The starting design is an 87-residue helical minibinder against a DUF6973 domain-containing protein from Flavobacteriaceae.

Target sequence: MKVWTRIKSLSVRQFFKLSLLFLRHPLLLVPSIKATKQTFALCNTYYPGGHGKSNKGNAFRHAVWNALLCTYSLKRTKSKQKSVFWAQKVTDLYEKVTNNNELDELMDLQNNAVGRLYFFNYADKKESELINFIFEKSKVAEKIANAKDIKLYPANMVYIVS

Starting design: SEEERMKKIIAFLRGLLAISQYLYEQAKKTGNKKIKRALYTLAAVIDMSILFIIMREYDNMSPEMQEIIDSLENVDDFEAFLDEELA

Folding the sequences together gives this model.
């Protein structure tokens, strides 16, 4: 089995962009890996078996991921604003490589942005307090049917499927 | 089929993991600090690529598989999971 066949199943351009992003910021790589792993663990705790495609658990996953990317990178960036920019860069790249549906992408971008907003407003709180806040907000996430609906809820998590 | 697609993806992840593990082991062995850092960095980029692929495919996994992914604590648990799925 040839390596080239495996590489073709992942866009070469997308893999290159991912590599460039982290190679330009090598000190942020370990914090980003840690944030991503912790996000899966927290989803298992808060939404066991329930954070699949486009539901409230998925919204929670995206918001928590961004909040933790910010939190764990902060030691290196030493700036809440730089941490927010970092989390946005990482997750914007992720959404570009994973979504083939405009509404799903807009939903994910909104939940990502909301997670960064919650981090920014709650950066002085313990991580557990921030995660619990995001969980409570995910329970009141707003259901959307189209792109225009997202503009109604600039500070709320959104979902498509119950 | 979706089962065949997922099995190909898991095989690809197993290959990436093996490369990452090899790079970590070579990094531990070298005495050259520049080479050591380059190998660690490349291995970590591969690790992040693995995580991106897992996150992309997560929605297509069974609830049982999702629960297993959510509970993995270390690379040895992940390696065992991949080997089990390919068996």
């Amino acid at each position: 089995m040839k390596v080239w066949t495996r590489i073709k199943s992942l866009s070469v351009r997308q893999f290159f962009k991912l590599s460039l992003l982290f190679l330009r910021h090598p000190l942020l790589l370990v914090p980003s890996i840690k944030a991503t792993k912790q996000t899966f663990a927290l989803c298992n705790t808060y939404y066991p078996g329930g954070h699949g495609k486009s539901n409230k658990g998925n919204a929670f996953r995206h918001a928590v991921w961004n909040a933790l990317l910010c939190t764990y990178s902060l030691k290196r960036t030493k700036s809440k604003q730089k941490s927010v920019f970092w989390a946005q860069k990482v997750t914007d790249l992720y959404e570009k490589v994973t979504n083939n549906n405009e509404l799903d992408e807009l939903m994910d971008l909104q939940n990502n942005a909301v997670g960064r907003l919650y981090f920014f407003n709650y950066a002085d709180k313990k991580e557990s307090e921030l995660i619990n806040f995001i969980f409570e907000k995910s329970k009141v996430a707003e259901k959307i049917a189209n792109a225009k609906d997202i503009k109604l809820y600039p500070a709320n998590m959104v979902y498509i499927v119950s | 089929s979706e089962e065949e697609r997922m099995k190909k993806i898991i095989a690809f992840l197993r290959g990436l993991l093996a490369i990452s593990q090899y790079l970590y082991e070579q990094a531990k062995k070298t005495g050259n600090k520049k080479i050591k850092r380059a190998l660690y960095t490349l291995a970590a980029v591969i690790d992040m690529s693995i995580l991106f692929i897992i996150m992309r495919e997560y929605d297509n996994m069974s609830p049982e598989m999702q629960e297993i992914i959510d509970s993995l604590e270390n690379v040895d648990d992940f390696e065992a999971f991949l080997d089990e799925e390919l068996a």

All structures and effects on binding described here come from computation, not experiment.

The binder rests mainly on its second helix. Its Ala44, Val45, Met48 and Leu51 cover target Ser19, Phe22, Leu29, Ile33 and Thr36, while its Phe52 and Met55 both meet target Trp65 and Tyr94. In the following loop, binder Tyr58 lies against target Phe40 and His51, and binder Asp59 forms a salt bridge with target Arg61. Each variant is built on the best design so far, called the baseline, and compared with it.

## Variant 1: position 51

Isoleucine goes in place of binder Leu51, which sits in helix 2 against target Ile33 and Thr36. Predicted binding is greatly reduced, and the baseline stands. No reliable bound arrangement emerges. The two side chains are equal in size, so branching nearer the backbone may fit this spot poorly.

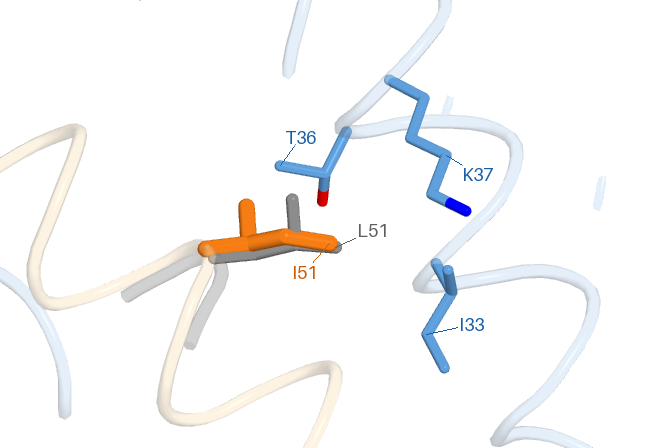
Isoleucine in place of Leu51 near target Ile33, Thr36 and Lys37, with the old side chain gray, the new one orange and target residues blue. Only one of the repeated predictions is pictured each time, with dashes for its possible hydrogen bonds; the discussion ignores those that don't recur across predictions.

## Variant 2: positions 15 and 49

The binder takes glutamine in place of both Gly15, in helix 1, and Ser49, in helix 2. Gly15 has no lasting target contact, and Ser49 only grazes target Phe15 and Leu18. This variant outperforms the baseline in silico, and both changes are carried forward.

Gln49 hydrogen-bonds to target Ser19, while Gln15 stays out of the interface. Binder Met48 also gains contact with target Ser32 and Thr36, and binder Phe52 with target Phe22. Glutamine's reach may help at 49, and replacing glycine may steady helix 1, but neither change can be credited alone.

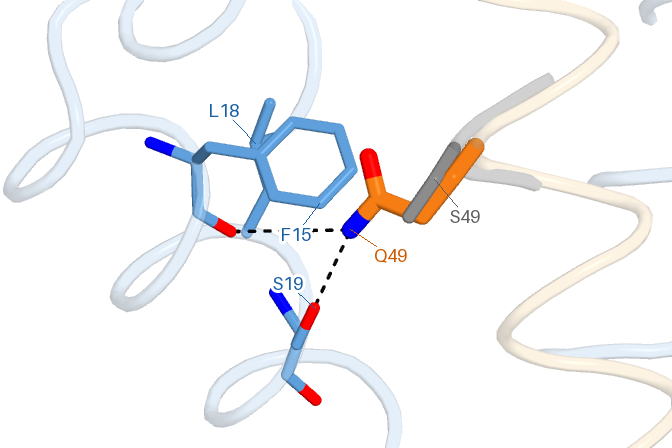
Glutamine in place of Ser49, with target Phe15, Leu18 and Ser19.

## Variant 3: positions 56 and 59

Histidine in place of binder Arg56 is paired with isoleucine in place of Asp59. Arg56, at the end of helix 2, touches target Thr98 and makes a backbone hydrogen bond to target Tyr94. In the current baseline, Asp59 lies against target Gly52 and Lys53 and hydrogen-bonds to the latter's backbone. The pair is predicted to be strongly deleterious and is dropped. The binder's placement becomes uncertain, possibly through lost polar contacts, though either change could be responsible.

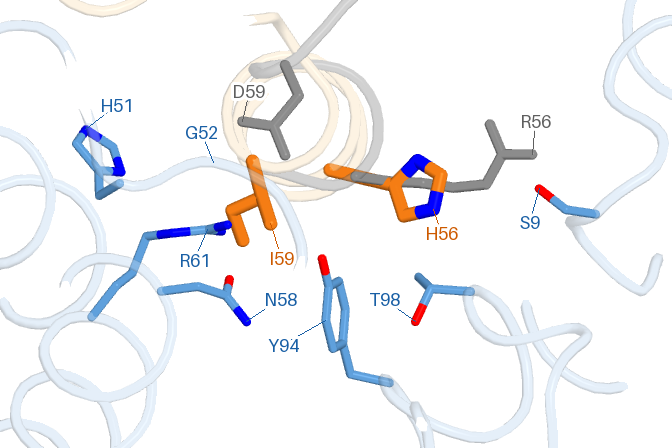
Histidine in place of Arg56 and isoleucine in place of Asp59, overlaid on the baseline pose near target Gly52, Arg61, Tyr94 and Thr98.

## Variant 4: positions 51 and 59

Here the binder has glutamate in place of Leu51 and histidine in place of Asp59. The leucine now touches target Ile33, Thr36 and Lys37, and the aspartate meets the target loop at Gly52 and Lys53. Predicted affinity is much lower, so neither change is kept. There is no trustworthy complex to inspect. A charge in a hydrophobic contact could be costly, as could disturbing the loop hydrogen bond.

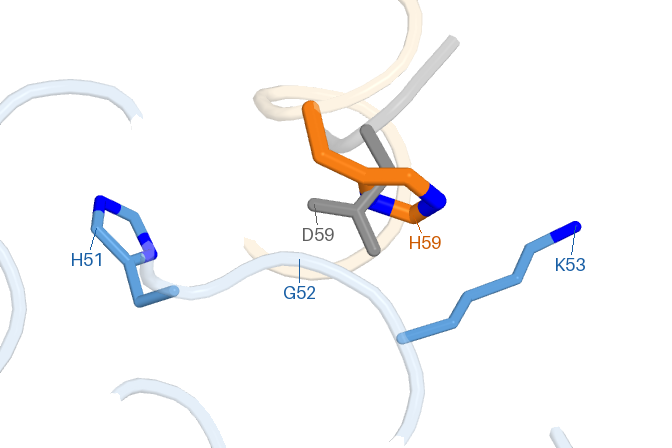
Histidine in place of Asp59, with target His51, Gly52 and Lys53.

## Variant 5: position 59

Glutamate in place of binder Asp59 lengthens the side chain that bonds to the backbone of target Lys53. The variant underperforms badly in silico and is set aside. It finds no dependable position on the target. Negative charge is evidently not enough, and aspartate's shorter reach may be what suits this loop.

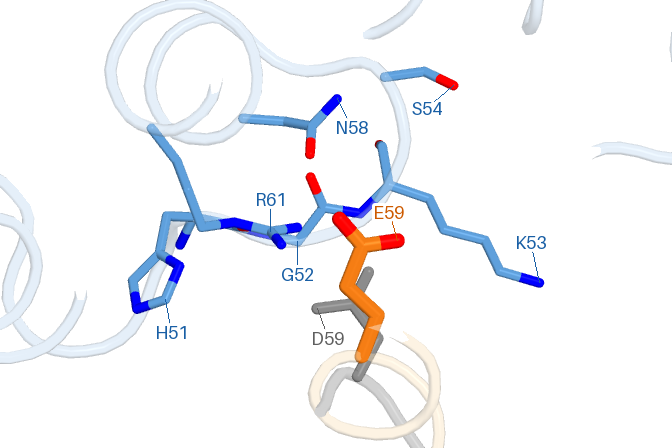
Glutamate in place of Asp59, superimposed on the baseline pose near target Gly52, Lys53, Asn58 and Arg61.

## Variant 6: position 51

This change puts proline in place of binder Leu51, opposite target Ile33, Thr36 and Lys37. Predicted binding is sharply reduced, and leucine stays. The model cannot settle on a complex. Proline lacks the backbone hydrogen a helix needs, so it probably distorts helix 2 as well as giving up leucine's packing.

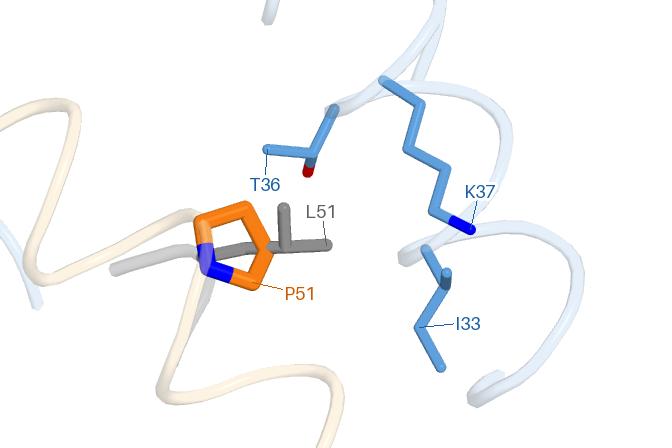
Proline in place of Leu51, overlaid on the baseline pose beside target Ile33, Thr36 and Lys37.

## Variant 7: position 51

Phenylalanine in place of binder Leu51 presents an aromatic ring to the same patch, target Ile33, Thr36 and Lys37. The change is predicted to be highly deleterious and is not retained. No convincing binding mode remains. Together with the isoleucine result, this suggests that the site depends on leucine's shape as well as its hydrophobicity.

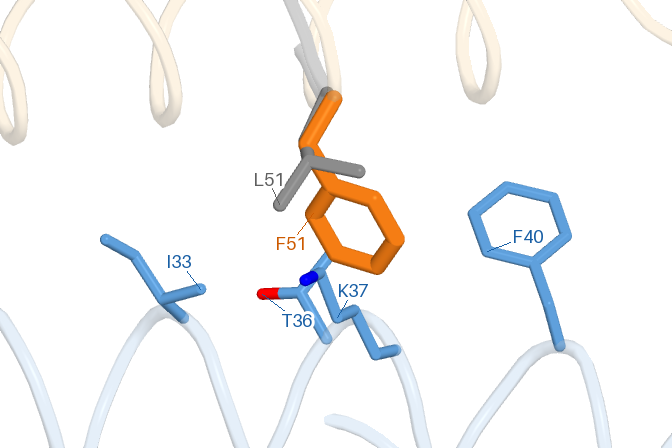
Phenylalanine in place of Leu51, set onto the baseline pose with target Ile33, Thr36, Lys37 and Phe40.

## Variant 8: positions 1 and 63

Glycine goes in place of Ser1 at the binder's N-terminus, and glutamate in place of Pro63 in helix 3. Neither original residue touches the target consistently. Predicted binding is essentially unchanged, and the baseline is kept. The new residues also lack stable contacts, which probably explains the tolerance.

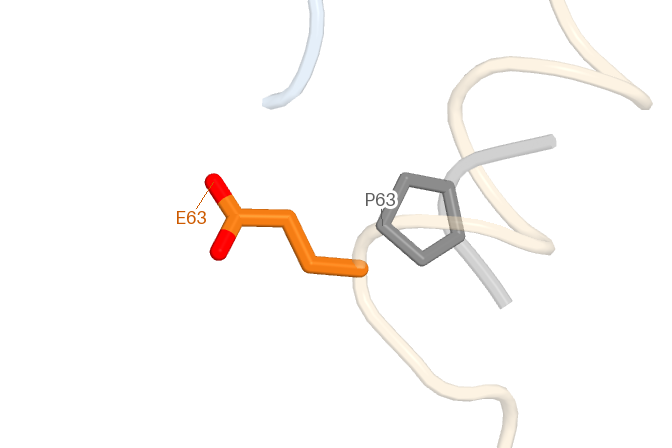
Glutamate in place of Pro63, with no target residue near enough to show.

## Variant 9: positions 53 and 72

The changes are leucine in place of binder Ile53, in helix 2, and isoleucine in place of Leu72, in a loop. Neither position has a persistent target contact. Together they are predicted to be roughly neutral and are not adopted. Both new residues remain off the interface. Binder Arg56 picks up target Val97, and binder Asp59 trades contact with target Gly52 for a hydrogen bond to target Asn58, apparently with little net effect.

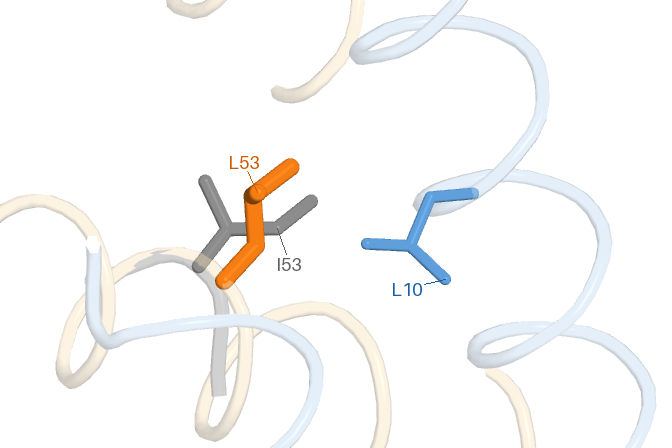
Leucine in place of Ile53, with target Leu10.

## Variant 10: position 49

Tryptophan goes in place of binder Gln49, the hydrogen-bond partner of target Ser19. Predicted affinity is about the same, so glutamine remains. Tryptophan preserves the bond and leans on target Phe15, but binder Met48 loses target Thr36 and binder Phe52 loses target Phe22. The gain and losses may cancel.

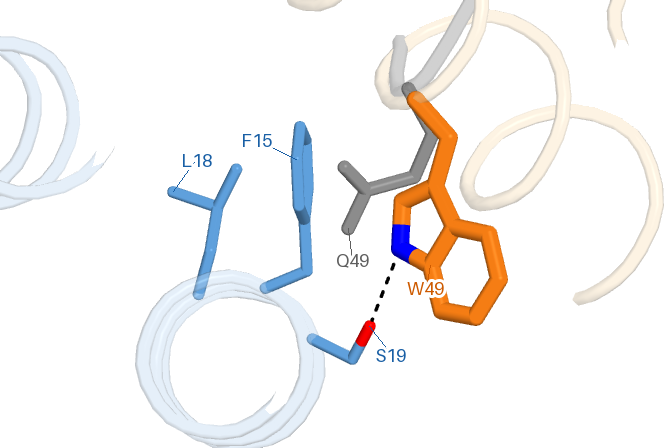
Tryptophan in place of Gln49, with target Phe15, Leu18 and Ser19.

## Variant 11: position 59

Isoleucine in place of binder Asp59 now appears alone, at the contact with target Gly52 and Lys53. It underperforms by a wide margin in silico and is discarded. The complex is poorly defined, so this change could account for variant 3 without the histidine at 56. Isoleucine's side chain cannot hydrogen-bond and glutamate's is longer, which points to a need for a short polar group.

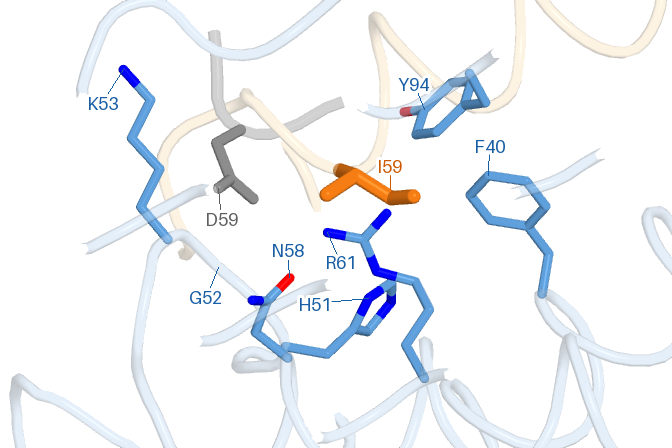
Isoleucine in place of Asp59, overlaid on the baseline pose near target His51, Gly52, Lys53 and Arg61.

## Variant 12: positions 8 and 45

The binder receives methionine in place of Lys8 and arginine in place of Val45. Lys8, in helix 1, makes no regular target contact, whereas Val45, in helix 2, nestles against target Ser19 and Leu23. Predicted binding is severely reduced, and the baseline holds. The binder cannot be placed reliably. A long, charged arginine crowding valine's site is the likelier cause, although the changes are not tested separately.

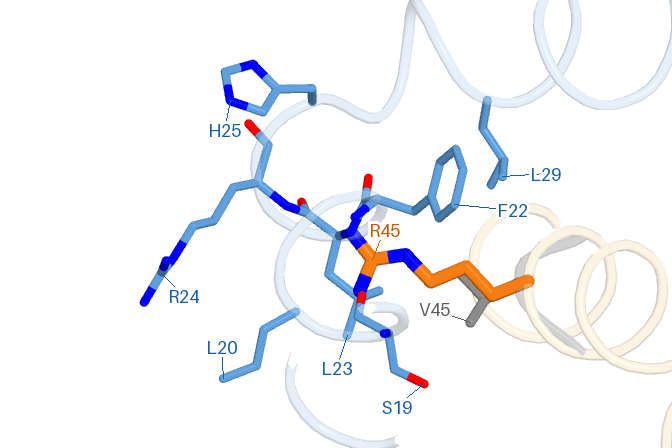
Arginine in place of Val45, superimposed on the baseline pose near target Ser19, Phe22, Leu23 and Leu29.

## Variant 13: position 44

Methionine goes in place of binder Ala44, a helix 2 residue touching target Leu29. Predicted binding is improved, and this variant becomes the baseline. Met44 keeps that contact and extends to target Val30 and Ile33, while binder Met48 gives up its own contact with Leu29. The flexible side chain seems to cover hydrophobic surface that alanine cannot reach.

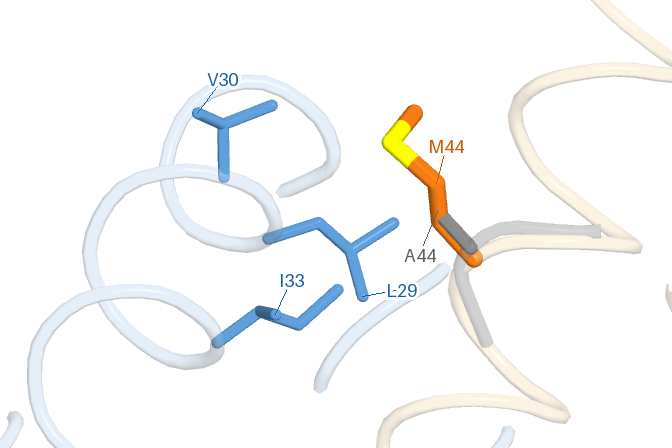
Methionine in place of Ala44, with target Leu29, Val30 and Ile33.

## Variant 14: position 48

Serine in place of binder Met48 shortens a helix 2 side chain that spans target Phe22, Ser32, Ile33 and Thr36. Predicted affinity is far lower, and methionine is retained. No credible docking results, probably because a small polar residue leaves the middle of the interface unfilled.

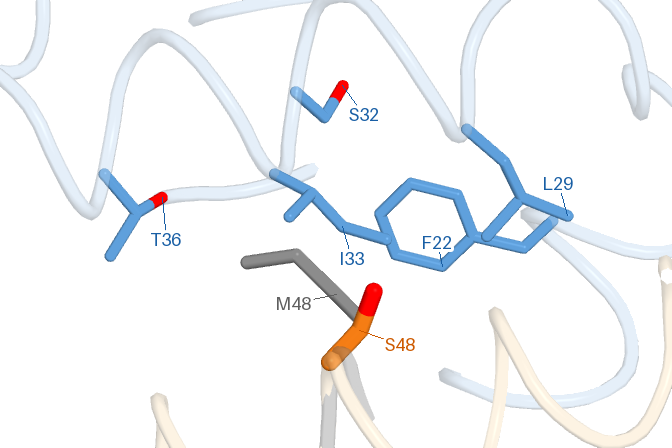
Serine in place of Met48, set onto the baseline pose with target Phe22, Leu29, Ser32, Ile33 and Thr36.

## Variant 15: position 47

Leucine goes in place of binder Asp47, which only brushes target Ile33 from helix 2. The change is predicted to be very deleterious and is left behind. The binder's position is no longer well determined, and aspartate's slight contact does not explain so large an effect.

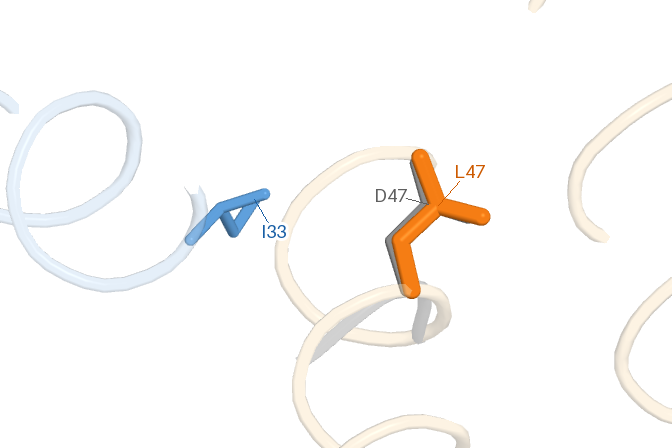
Leucine in place of Asp47, overlaid on the baseline pose beside target Ile33.

## Variant 16: position 54

Valine in place of binder Ile54 trims a helix 2 side chain resting on target Phe40. The variant performs about as well as the baseline in silico, and isoleucine stays. Valine scarcely reaches the ring, suggesting that this particular contact contributes little.

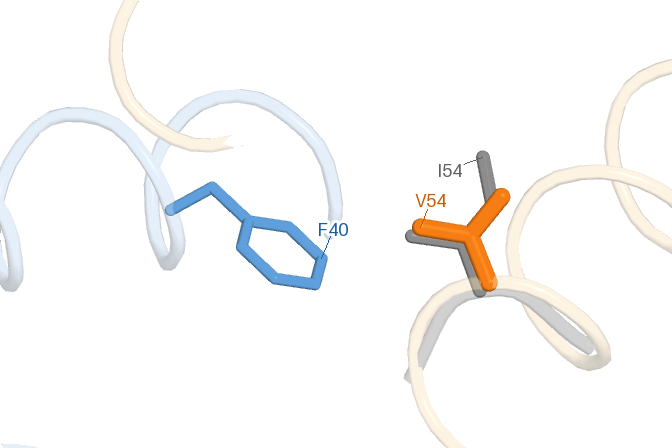
Valine in place of Ile54, with target Phe40.

## Variant 17: position 52

Leucine goes in place of binder Phe52, which projects from helix 2 among target Leu18, Trp65, Val90 and Tyr94. Predicted affinity is much higher, and the change is kept.

Leu52 retains these neighbors except Val90, and the binder shifts on the target. Binder Leu51 gains target Phe40, while binder Met48 loses target Thr36. Binder Tyr58 leaves target His51 to lie against target Cys43 and hydrogen-bond to target Asn44. The smaller side chain may let the whole helix seat more favorably.

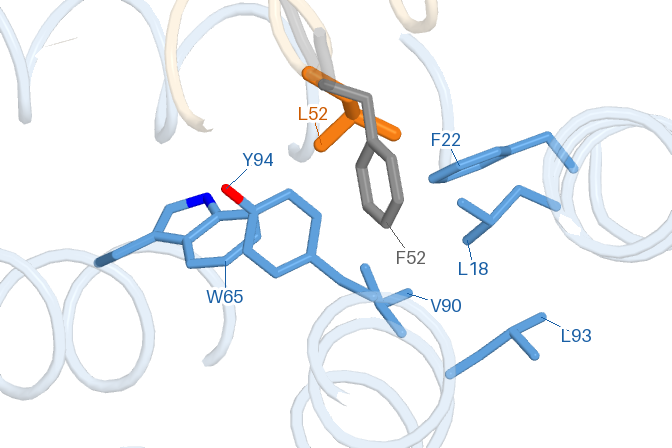
Leucine in place of Phe52, with target Leu18, Phe22, Trp65, Val90, Leu93 and Tyr94.

## The resulting design and the target's preferences

The best design overall is variant 17, which far outperforms the start in silico and has a confidently modelled interface. It carries glutamine in place of Gly15 and Ser49, methionine in place of Ala44, and leucine in place of Phe52.

Final sequence: SEEERMKKIIAFLRQLLAISQYLYEQAKKTGNKKIKRALYTLAMVIDMQILLIIMREYDNMSPEMQEIIDSLENVDDFEAFLDEELA

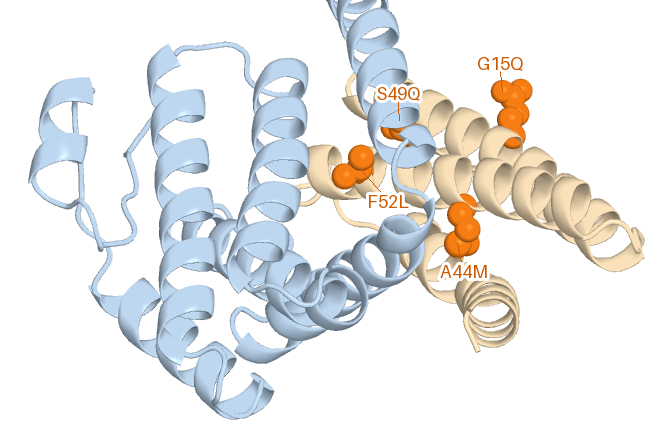
The whole final complex, with the target pale blue, the binder pale orange and side chains that differ from the start as orange spheres.

The predictions favor a binder whose second helix presents a closely fitted hydrophobic face. That means methionine at 44 and 48 over target Phe22, Leu29 and Ile33, leucine at 51 against the target helix from Ile33 to Phe40, and leucine in preference to phenylalanine at 52, beside target Trp65 and Tyr94. At binder position 49, either glutamine or tryptophan supplies a hydrogen bond to target Ser19. Binder Met55 and Tyr58 extend the interface around target Phe40, and in helix 4, Glu79 and Asp83 form salt bridges with the target's Lys34, Lys75 and Arg76 patch, though no variant tests those binder positions.

The predictions also favor keeping binder Asp47 and Asp59, even though neither is a steady contact in the final complex. They argue against shrinking Met48 to serine, putting isoleucine, proline or phenylalanine at 51 and, less certainly, introducing charge at 45 or 51.